# Mutating a nanobody against a CARD domain-containing protein

The target is a CARD domain-containing protein from Saganbacteria: MADNDAIIKLQEDIKRFLEVYQVLSPEGKAQFEAQMAGAIKDRDEKTKKLYQALLQAAKDGREIEEAIEEMKKASSS

The starting nanobody, numbered sequentially along its chain: DVQLVESGGGLVQPGGSLRLSCAASGRTFRSYIIGWFRQAPGKAREFVVAIRDRYIDYDAVSLEGRFTISRDNAKNTVYLQINSLRPEDTAVYYCASGYFAFLGLYYDENDWLYWGQGTLVTVSS

Structure prediction before any mutation:
Amino acid sequence: MADNDAIIKLQEDIKRFLEVYQVLSPEGKAQFEAQMAGAIKDRDEKTKKLYQALLQAAKDGREIEEAIEEMKKASSS
Amino acid sequence: DVQLVESGGGLVQPGGSLRLSCAASGRTFRSYIIGWFRQAPGKAREFVVAIRDRYIDYDAVSLEGRFTISRDNAKNTVYLQINSLRPEDTAVYYCASGYFAFLGLYYDENDWLYWGQGTLVTVSS
């Protein structure tokens, strides 16, 4: 039960991440990207690759399914 | 520039309640996630709770159910209701803003873009 709730919440967080990026002005997008850079700065390399792939998916306008697939690929190397 | 202004702090007795406000400036208020941090005397600043969503509201985990966060997009304001106050809740309370937060990341202060000046809450008999 709790594990399923956490997975659903993470998927909602990813979906909102992708959606918010799309509606921001160019200045807002730059601020969003700066926040991501700060948030991952001290994380391990696998986590950095995962979140960098998520950011790239947002920049490319990907839907959640494509974003998750790209995140999986990036974190497997 | 984005400005955040906290208000509503003060002196309150144990068991009492306060409502803190965080008024935000900026044309993209609905896109911001607003969080509350607090810093007790002699301690590091710690995460309390956050509210996010431009489409669907949800809250971060609250402290023992005593803290409730809400937002009023028409007023560009986020509220923190603090109930059943205890002396250990004494702290300067800060609001902060950013564009995202994730379940499973601890919301440390370095993950946030903008900060208010703080509002002091003192819980004393």
């Amino acid at each position: 039960m709790a594990d399923n709730d956490a997975i659903i919440k993470l998927q909602e967080d990813i979906k909102r991440f992708l959606e918010v990026y799309q509606v921001l002005s160019p200045e807002g997008k730059a601020q969003f990207e700066a926040q991501m850079a700060g948030a991952i700065k001290d994380r391990d390399e696998k986590t950095k690759k995962l979140y960098q792939a998520l950011l790239q998916a947002a920049k490319d306008g990907r839907e959640i399914e494509e974003a998750i697939e790209e995140m999986k690929k990036a974190s497997s190397s | 520039d984005v400005q955040l202004v906290e208000s509503g702090g003060g002196l309150v007795q144990p068991g009492g309640s306060l409502r803190l406000s965080c008024a935000a400036s900026g044309r993209t208020f609905r896109s911001y996630i607003i969080g509350w941090f607090r810093q007790a005397p002699g301690k590091a600043r710690e995460f309390v709770v956050a509210i996010r969503d431009r489409y669907i509201d949800y809250d971060a985990v609250s402290l023992e159910g005593r803290f409730t966060i809400s937002r009023d997009n028409a007023k560009n304001t986020v509220y923190l209701q603090i109930n059943s106050l205890r002396p250990e809740d004494t702290a300067v309370y800060y609001c902060a803003s950013g564009y995202f937060a994730f379940l499973g990341l601890y919301y440390d202060e370095n993950d946030w873009l903008y900060w208010g000046q703080g509002t002091l809450v003192t819980v004393s008999s």

All structures here are modeled, so every effect on binding is a prediction rather than a measurement.

1. The first step mutates the binder with Tyr58Trp, Phe100Val and Phe102Tyr. Tyr58 in CDR2 has no stable contact. In CDR3, Phe100 lies against target Phe17, Phe32, Gln35 and Met36, and Phe102 against target Leu10, Asp13, Ile14, Phe17, Tyr51 and Leu54. The variant ranks worse and has no reliable pose. Shrinking one side chain and adding a hydroxyl to another may suit this largely hydrophobic surface poorly.

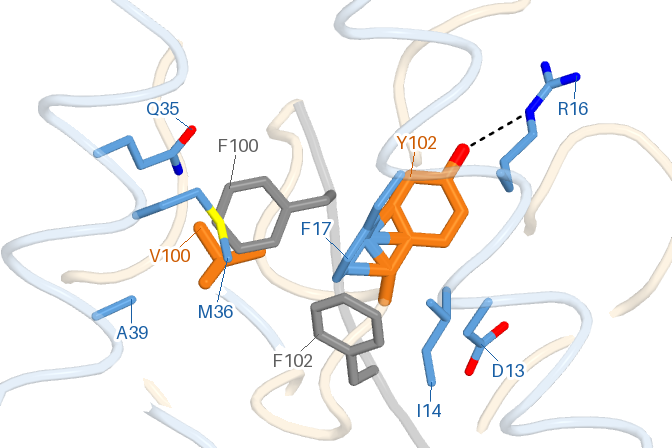
Phe102Tyr and Phe100Val near target Asp13, Phe17 and Met36, with old side chains gray, new ones orange and target residues blue. Each close-up shows one of several predicted models, with close polar atoms joined by dashes; the text follows the consensus of the predictions, so the two can differ.

2. Next come Ser31Ile and Tyr32Asn in CDR1, with Arg54Phe in CDR2. Ser31 grazes target Val20, Val23 and Leu24, Tyr32 grazes target Gln31, and Arg54 touches target Val23 and hydrogen-bonds to the Glu19 backbone. The calculation disfavors the set. With no dependable pose, the cause remains open.

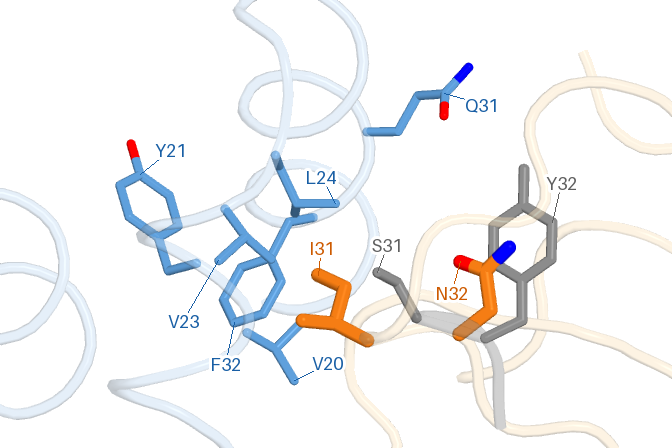
Ser31Ile and Tyr32Asn, overlaid on the baseline pose, near target Val20, Val23, Leu24 and Gln31.

3. Tyr107Asp changes a CDR3 residue with no lasting hold on the target. It is predicted to bind far better and becomes the baseline. Asp107 makes no stable contact either, but the binder's Gly104 gains a backbone hydrogen bond to target Arg43, and its Leu105 now meets target Met36 and Ala39. The effect appears indirect, perhaps a resettling of the loop.

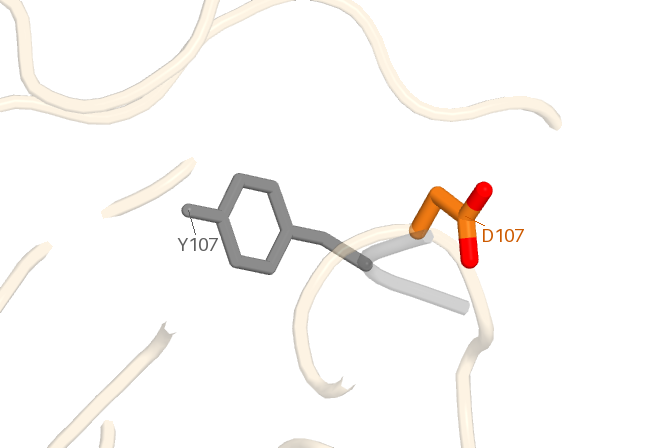
Tyr107Asp, with no target residue close enough to be drawn.

4. Tyr99Leu, Leu103Pro and Asn110Asp all fall in CDR3. Tyr99 covers target Leu24, Gln31 and Phe32, hydrogen-bonding to Gln31 and, through backbone, to Gln35. Leu103 now touches target Leu10 and Tyr51, with a backbone hydrogen bond to the latter, and Asn110 pairs backbone to backbone with target Ala39. The variant ranks far worse and cannot be placed reliably. Leucine lacks Tyr99's ring and hydroxyl, which is one possible cause.

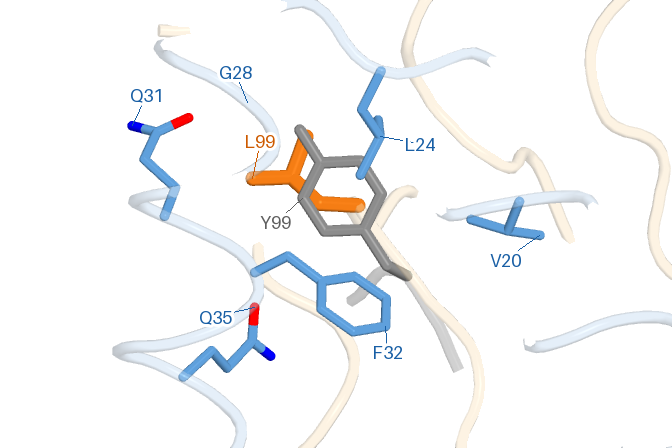
Tyr99Leu near target Val20, Leu24, Gln31, Phe32 and Gln35.

5. Leu113Asn replaces a CDR3 leucine resting against target Gln31 and Gln35. It is predicted to be strongly deleterious, and no trustworthy pose emerges. Although glutamine ends in a polar amide, its methylene groups offer a nonpolar surface that leucine probably covers better than asparagine can.

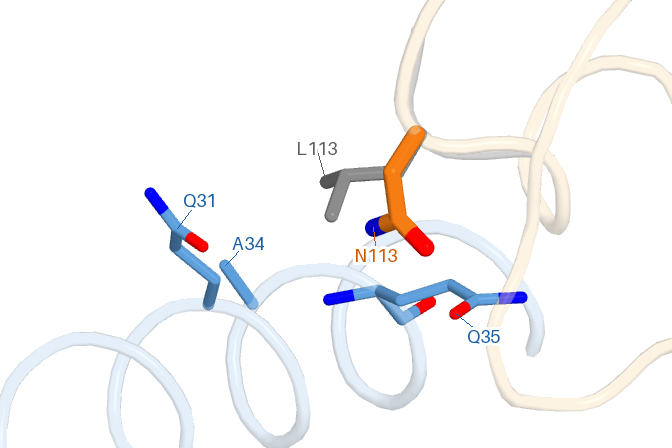
Leu113Asn, overlaid on the baseline pose, near target Gln31, Ala34 and Gln35.

6. Tyr58Gly and Asn110Gly remove two side chains. In this baseline Tyr58 hydrogen-bonds to target Asp13, and Asn110 has its backbone bond to target Ala39. The pair is expected to give a weaker binder. Gly58 loses its contact, and Gly110 only brushes target Gly38 and Ala39. The lost bonds, or glycine's extra flexibility, could account for this.

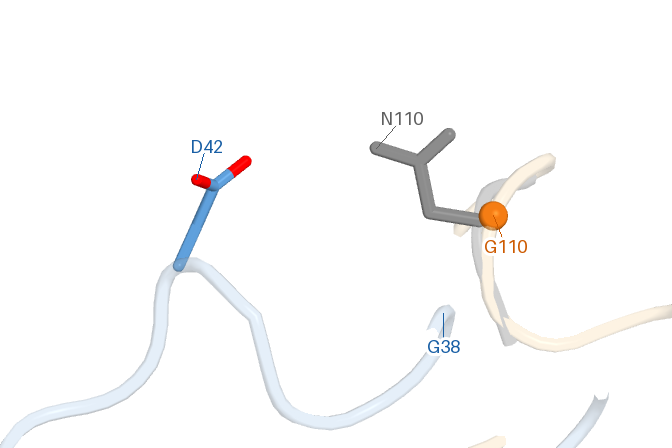
Asn110Gly near target Gly38 and Asp42.

7. This step combines Ile56Thr in CDR2 with Asp108Ser and Asp111Met in CDR3. Ile56 has no stable contact, Asp108 skims target Arg43, and Asp111 forms a salt bridge with that arginine and a backbone hydrogen bond to target Gln35. The calculation strongly disfavors the variant and leaves its pose uncertain. Removing both negative charges near Arg43 is a plausible reason.

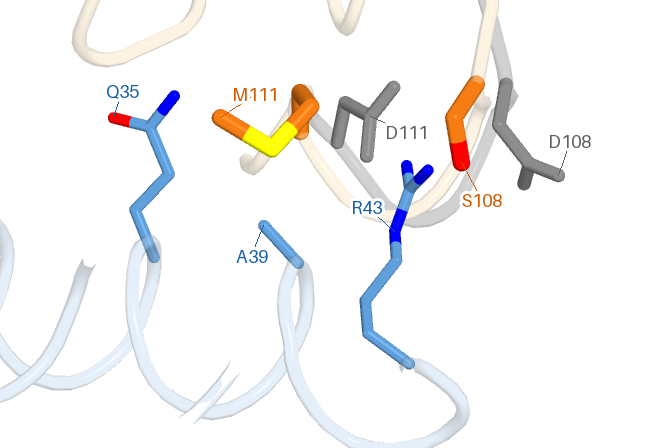
Asp111Met and Asp108Ser, overlaid on the baseline pose, near target Gln35, Ala39 and Arg43.

8. Ile33Leu in CDR1 joins Tyr99Leu and Asn110Asp. Ile33 has no regular partner, while Tyr99 covers target Leu24, Gln31 and Phe32, and Asn110 bonds to target Ala39. The result ranks far worse, without a credible pose. The two mutations shared with step 4 are the natural suspects, though neither is isolated.

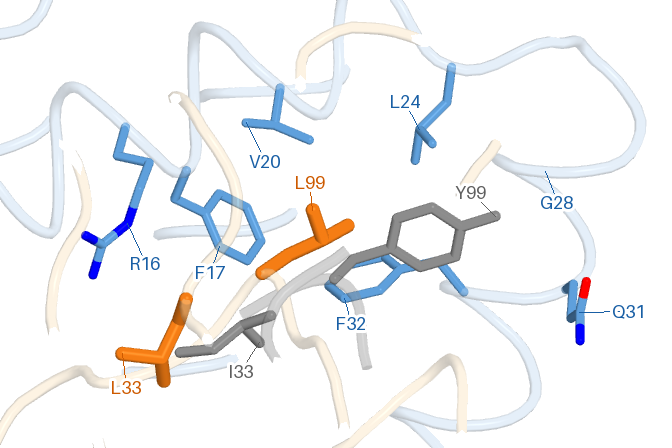
Tyr99Leu and Ile33Leu near target Val20, Leu24, Gln31 and Phe32.

9. Tyr99Leu is now paired with Asp111Met, changing the ring beside target Phe32 and the carboxylate facing target Arg43. Predicted binding is far worse, and the binder finds no definite placement. Neither replacement can reproduce the original side chain's polar interactions, so either could be responsible.

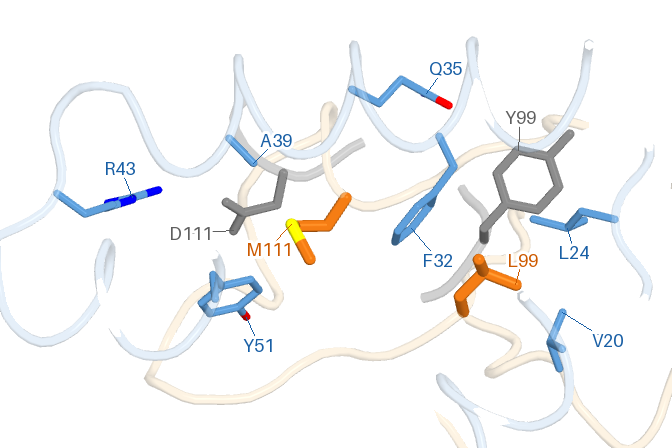
Tyr99Leu and Asp111Met near target Leu24, Phe32, Gln35 and Arg43.

10. Leu103Pro, Asp108Ser and Leu113Asn alter residues that touch, respectively, target Leu10 and Tyr51, the edge of Arg43, and Gln31 and Gln35. The combination ranks far worse and gives no reliable complex. Leu113Asn did this by itself in step 5, so we learn little about the other two.

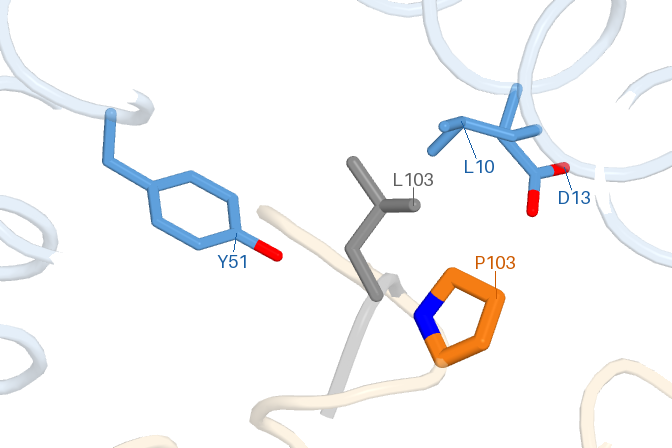
Leu103Pro near target Leu10, Asp13 and Tyr51.

11. Arg30Ser in CDR1 and Arg54Asp in CDR2 accompany Phe102Leu. Neither arginine holds the target in this baseline, while Phe102 contacts target Asp13, Phe17 and Leu54. The calculation favors the set, and all three enter the baseline. Leu102 keeps those partners and adds target Tyr51, although the binder's Leu103 loses target Leu10. Ser30 and Asp54 have no stable contacts. Leucine may fit this hydrophobic patch more comfortably, but the binder's lower net charge could also contribute.

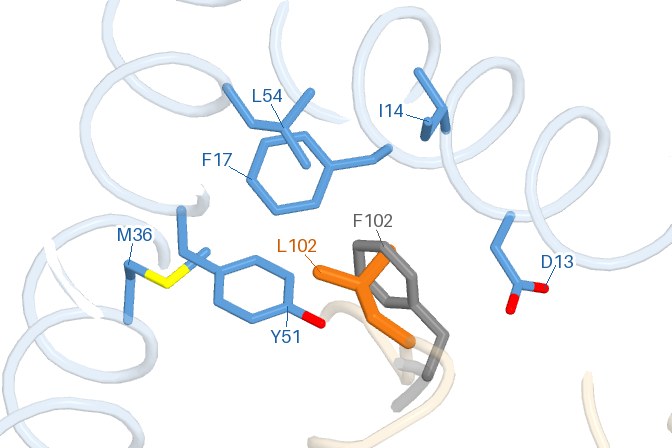
Phe102Leu near target Asp13, Phe17, Tyr51 and Leu54.

12. Ile56Thr and Leu103Pro are tried together. Ile56 is still without a steady partner, and Leu103 makes backbone hydrogen bonds to target Asp13 and Tyr51. The variant is expected to be a stronger binder and becomes the baseline. Thr56 remains unengaged, while Pro103 nestles against target Leu10 and Asp13 and keeps only the Tyr51 bond. The binder's Tyr99 gains target Val20, and its Leu105 trades target Met36 for Arg43. Proline may steady the loop, though the credit belongs to the pair. Their earlier poor showings probably reflect the accompanying mutations or the older baseline.

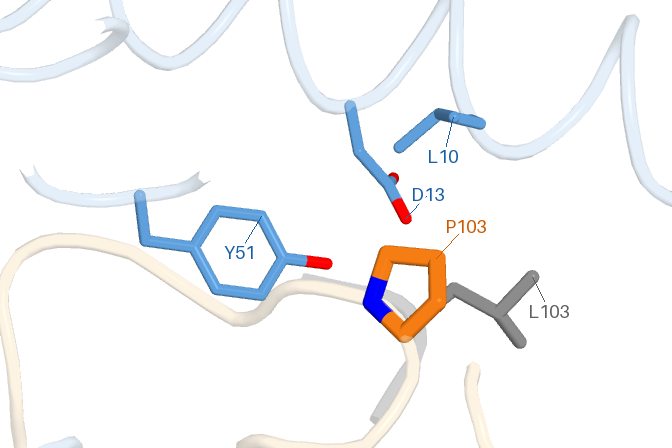
Leu103Pro beside target Leu10, Asp13 and Tyr51.

13. Gly98Leu and Tyr114Asn sit at opposite ends of CDR3, where Gly98 brushes target Gln35 and Tyr114 hydrogen-bonds to target Gln31. They rank far worse. Leu98 does press against Gln35, but Asn114 hardly reaches Gln31. The binder's Arg52 stops packing against target Arg16, its Tyr58 loses target Lys9 and Asp13, and its Asp1 gains a hydrogen bond to target Ser25. Such distant changes suggest that the whole nanobody has shifted.

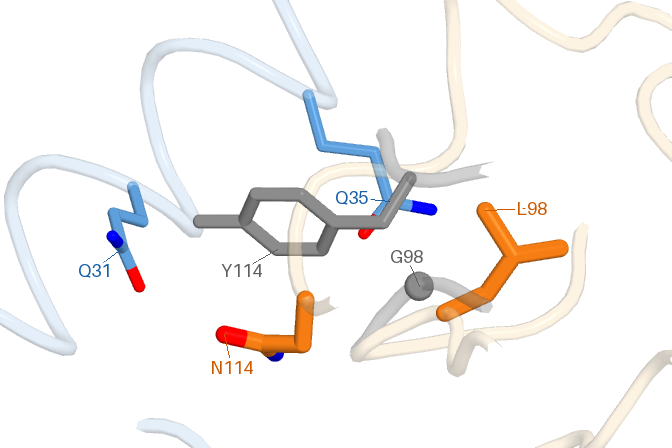
Gly98Leu and Tyr114Asn near target Gln31 and Gln35.

14. The mutations here are Asp54Leu, Phe100Met and Leu102Trp. Asp54 has no stable contact, Phe100 sits against target Phe17, Phe32, Gln35 and Met36, and Leu102 against target Asp13, Phe17, Tyr51 and Leu54. The set is predicted to be strongly deleterious, with no convincing pose. Tryptophan may be too bulky for a site that accepts leucine or phenylalanine, and methionine gives up the aromatic ring at 100.

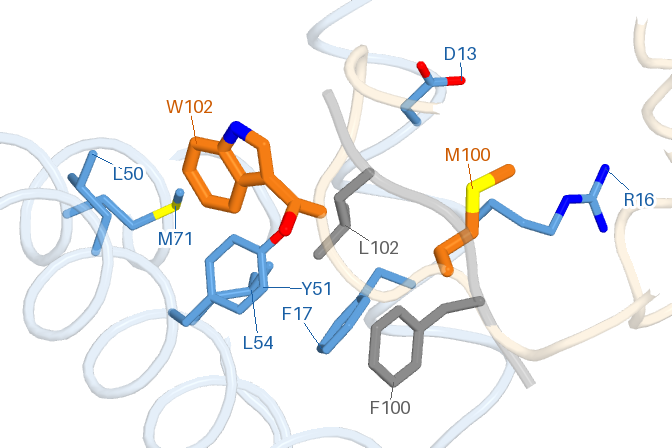
Leu102Trp and Phe100Met near target Asp13, Phe17, Tyr51 and Leu54.

15. Arg52Gly and Asp53Ser in CDR2 come with Phe100Ala. Arg52 forms a salt bridge with target Asp13 and lies against target Arg16 despite their like charges. Asp53 skims Arg16, and Phe100 occupies its hydrophobic patch. The variant is expected to be a much weaker binder. Gly52 and Ser53 lose their contacts, and Ala100 keeps only target Phe32 and the backbone bond to Gln35. The binder's Leu102 exchanges target Asp13 and Leu54 for Met36, and target Arg43 swaps its bond to binder Gly104 for a salt bridge with binder Asp108. These gains apparently cannot replace the lost ring and Asp13 salt bridge.

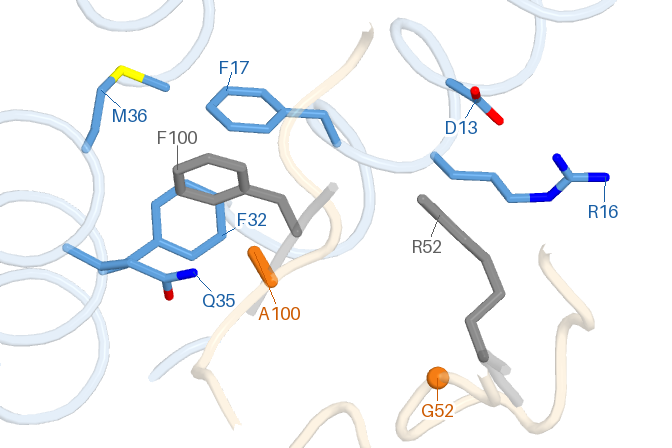
Phe100Ala and Arg52Gly near target Asp13, Arg16, Phe17, Phe32 and Met36.

16. Leu113Phe enlarges the side chain lying against target Gln31 and Gln35. It ranks far worse. Phe113 touches the same glutamines, and the only contact lost is between binder Tyr99 and target Val20, which hardly explains so large an effect. Taken with step 5, this suggests that the position needs leucine's shape as well as its hydrophobicity.

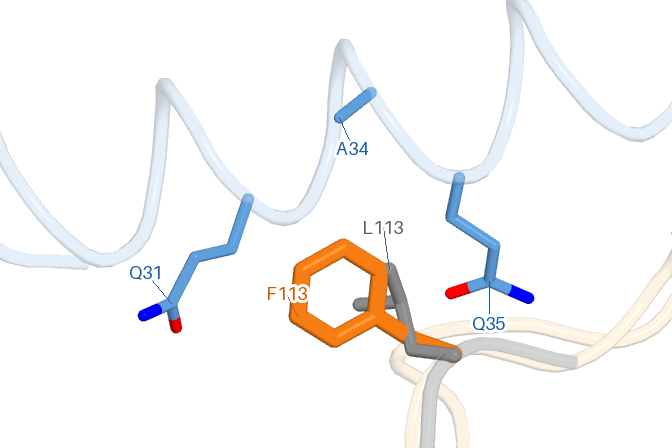
Leu113Phe near target Gln31, Ala34 and Gln35.

17. Tyr99Leu and Asp111Met return on the newer baseline, where Tyr99 also reaches target Val20, and Asp111 touches target Ala39 while pairing with Arg43. The calculation again strongly disfavors them and yields no settled pose. The intervening mutations evidently do not compensate for the pair.

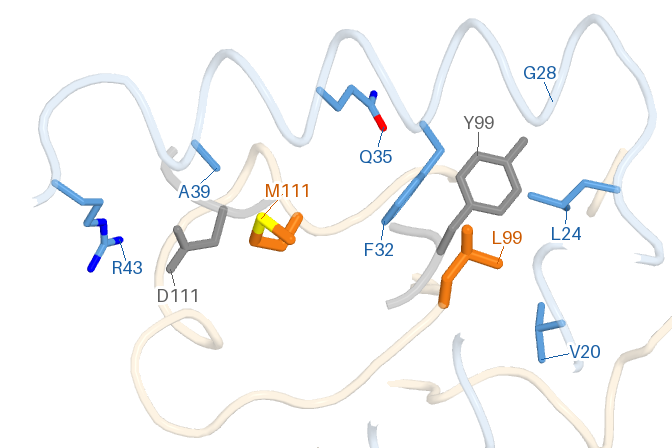
Tyr99Leu and Asp111Met near target Val20, Leu24, Phe32, Ala39 and Arg43.

18. Arg52Tyr and Asp111Ile replace the binder's salt-bridge partners for target Asp13 and Arg43. The variant is predicted to bind far worse. Tyr52 still leans on target Arg16, and Ile111 keeps target Ala39 and the backbone bond to Gln35, but both bridges disappear. The binder's Leu102, Leu105 and Leu113 also lose target Asp13, Ala39 and Gln31, respectively. Binder Asp108 picks up Arg43, seemingly too little to make up for these losses.

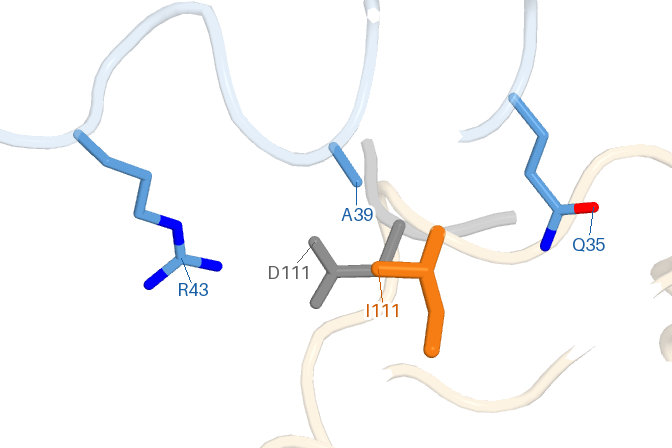
Asp111Ile near target Gln35, Ala39 and Arg43.

19. Leu102Asn and Tyr114Leu change the leucine beside target Phe17, Tyr51 and Leu54 and the tyrosine hydrogen-bonded to target Gln31. The pair ranks far worse and cannot be positioned with confidence. An amide in a hydrophobic patch and the loss of the tyrosine hydroxyl are both plausible causes.

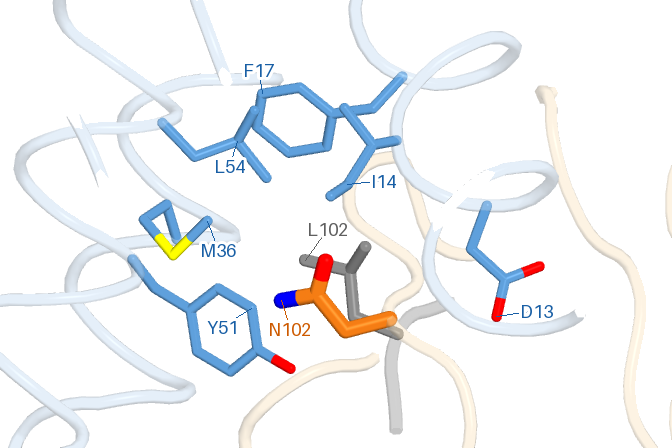
Leu102Asn, overlaid on the baseline pose, near target Asp13, Phe17, Tyr51 and Leu54.

The best design is the baseline from step 12, carrying Arg30Ser, Arg54Asp, Ile56Thr, Phe102Leu, Leu103Pro and Tyr107Asp. It ranks far better than the start, and its interface is modeled with confidence: DVQLVESGGGLVQPGGSLRLSCAASGRTFSSYIIGWFRQAPGKAREFVVAIRDDYTDYDAVSLEGRFTISRDNAKNTVYLQINSLRPEDTAVYYCASGYFALPGLYDDENDWLYWGQGTLVTVSS

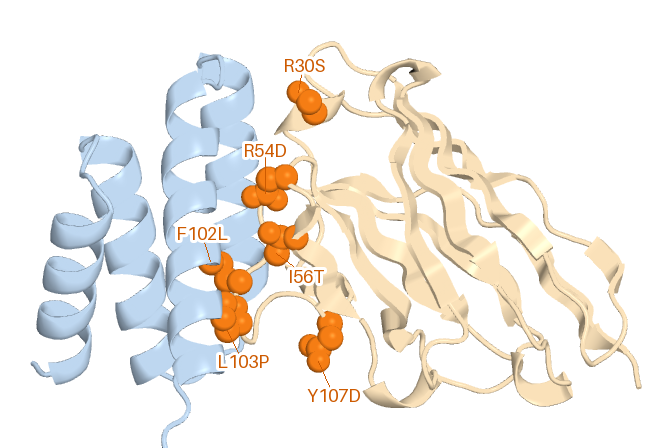
The final complex, with the target pale blue, the binder pale orange and side chains that differ from the start as orange spheres.

For this target, the predictions favor a CDR3 that lays hydrophobic side chains across the helices: tyrosine at 99 against target Val20, Leu24, Gln31 and Phe32, phenylalanine at 100 against Phe17, Phe32 and Met36, and leucine at 102 against Phe17, Tyr51 and Leu54. Binder Pro103 and Leu105 extend this surface toward target Leu10 and Ala39. Around it, the favored design pairs binder Arg52 and Tyr58 with target Asp13, binder Asp111 with target Arg43, and binder Tyr114 with target Gln31.

The clearest predicted preferences, from single mutations, are aspartate over tyrosine at 107, despite its lack of contacts, and leucine over asparagine or phenylalanine at 113. With less certainty, since these mutations came in groups, the predictions argue against losing the rings at 99, 100 and 114, placing bulky or polar side chains at 102, or neutralizing 52 and 111.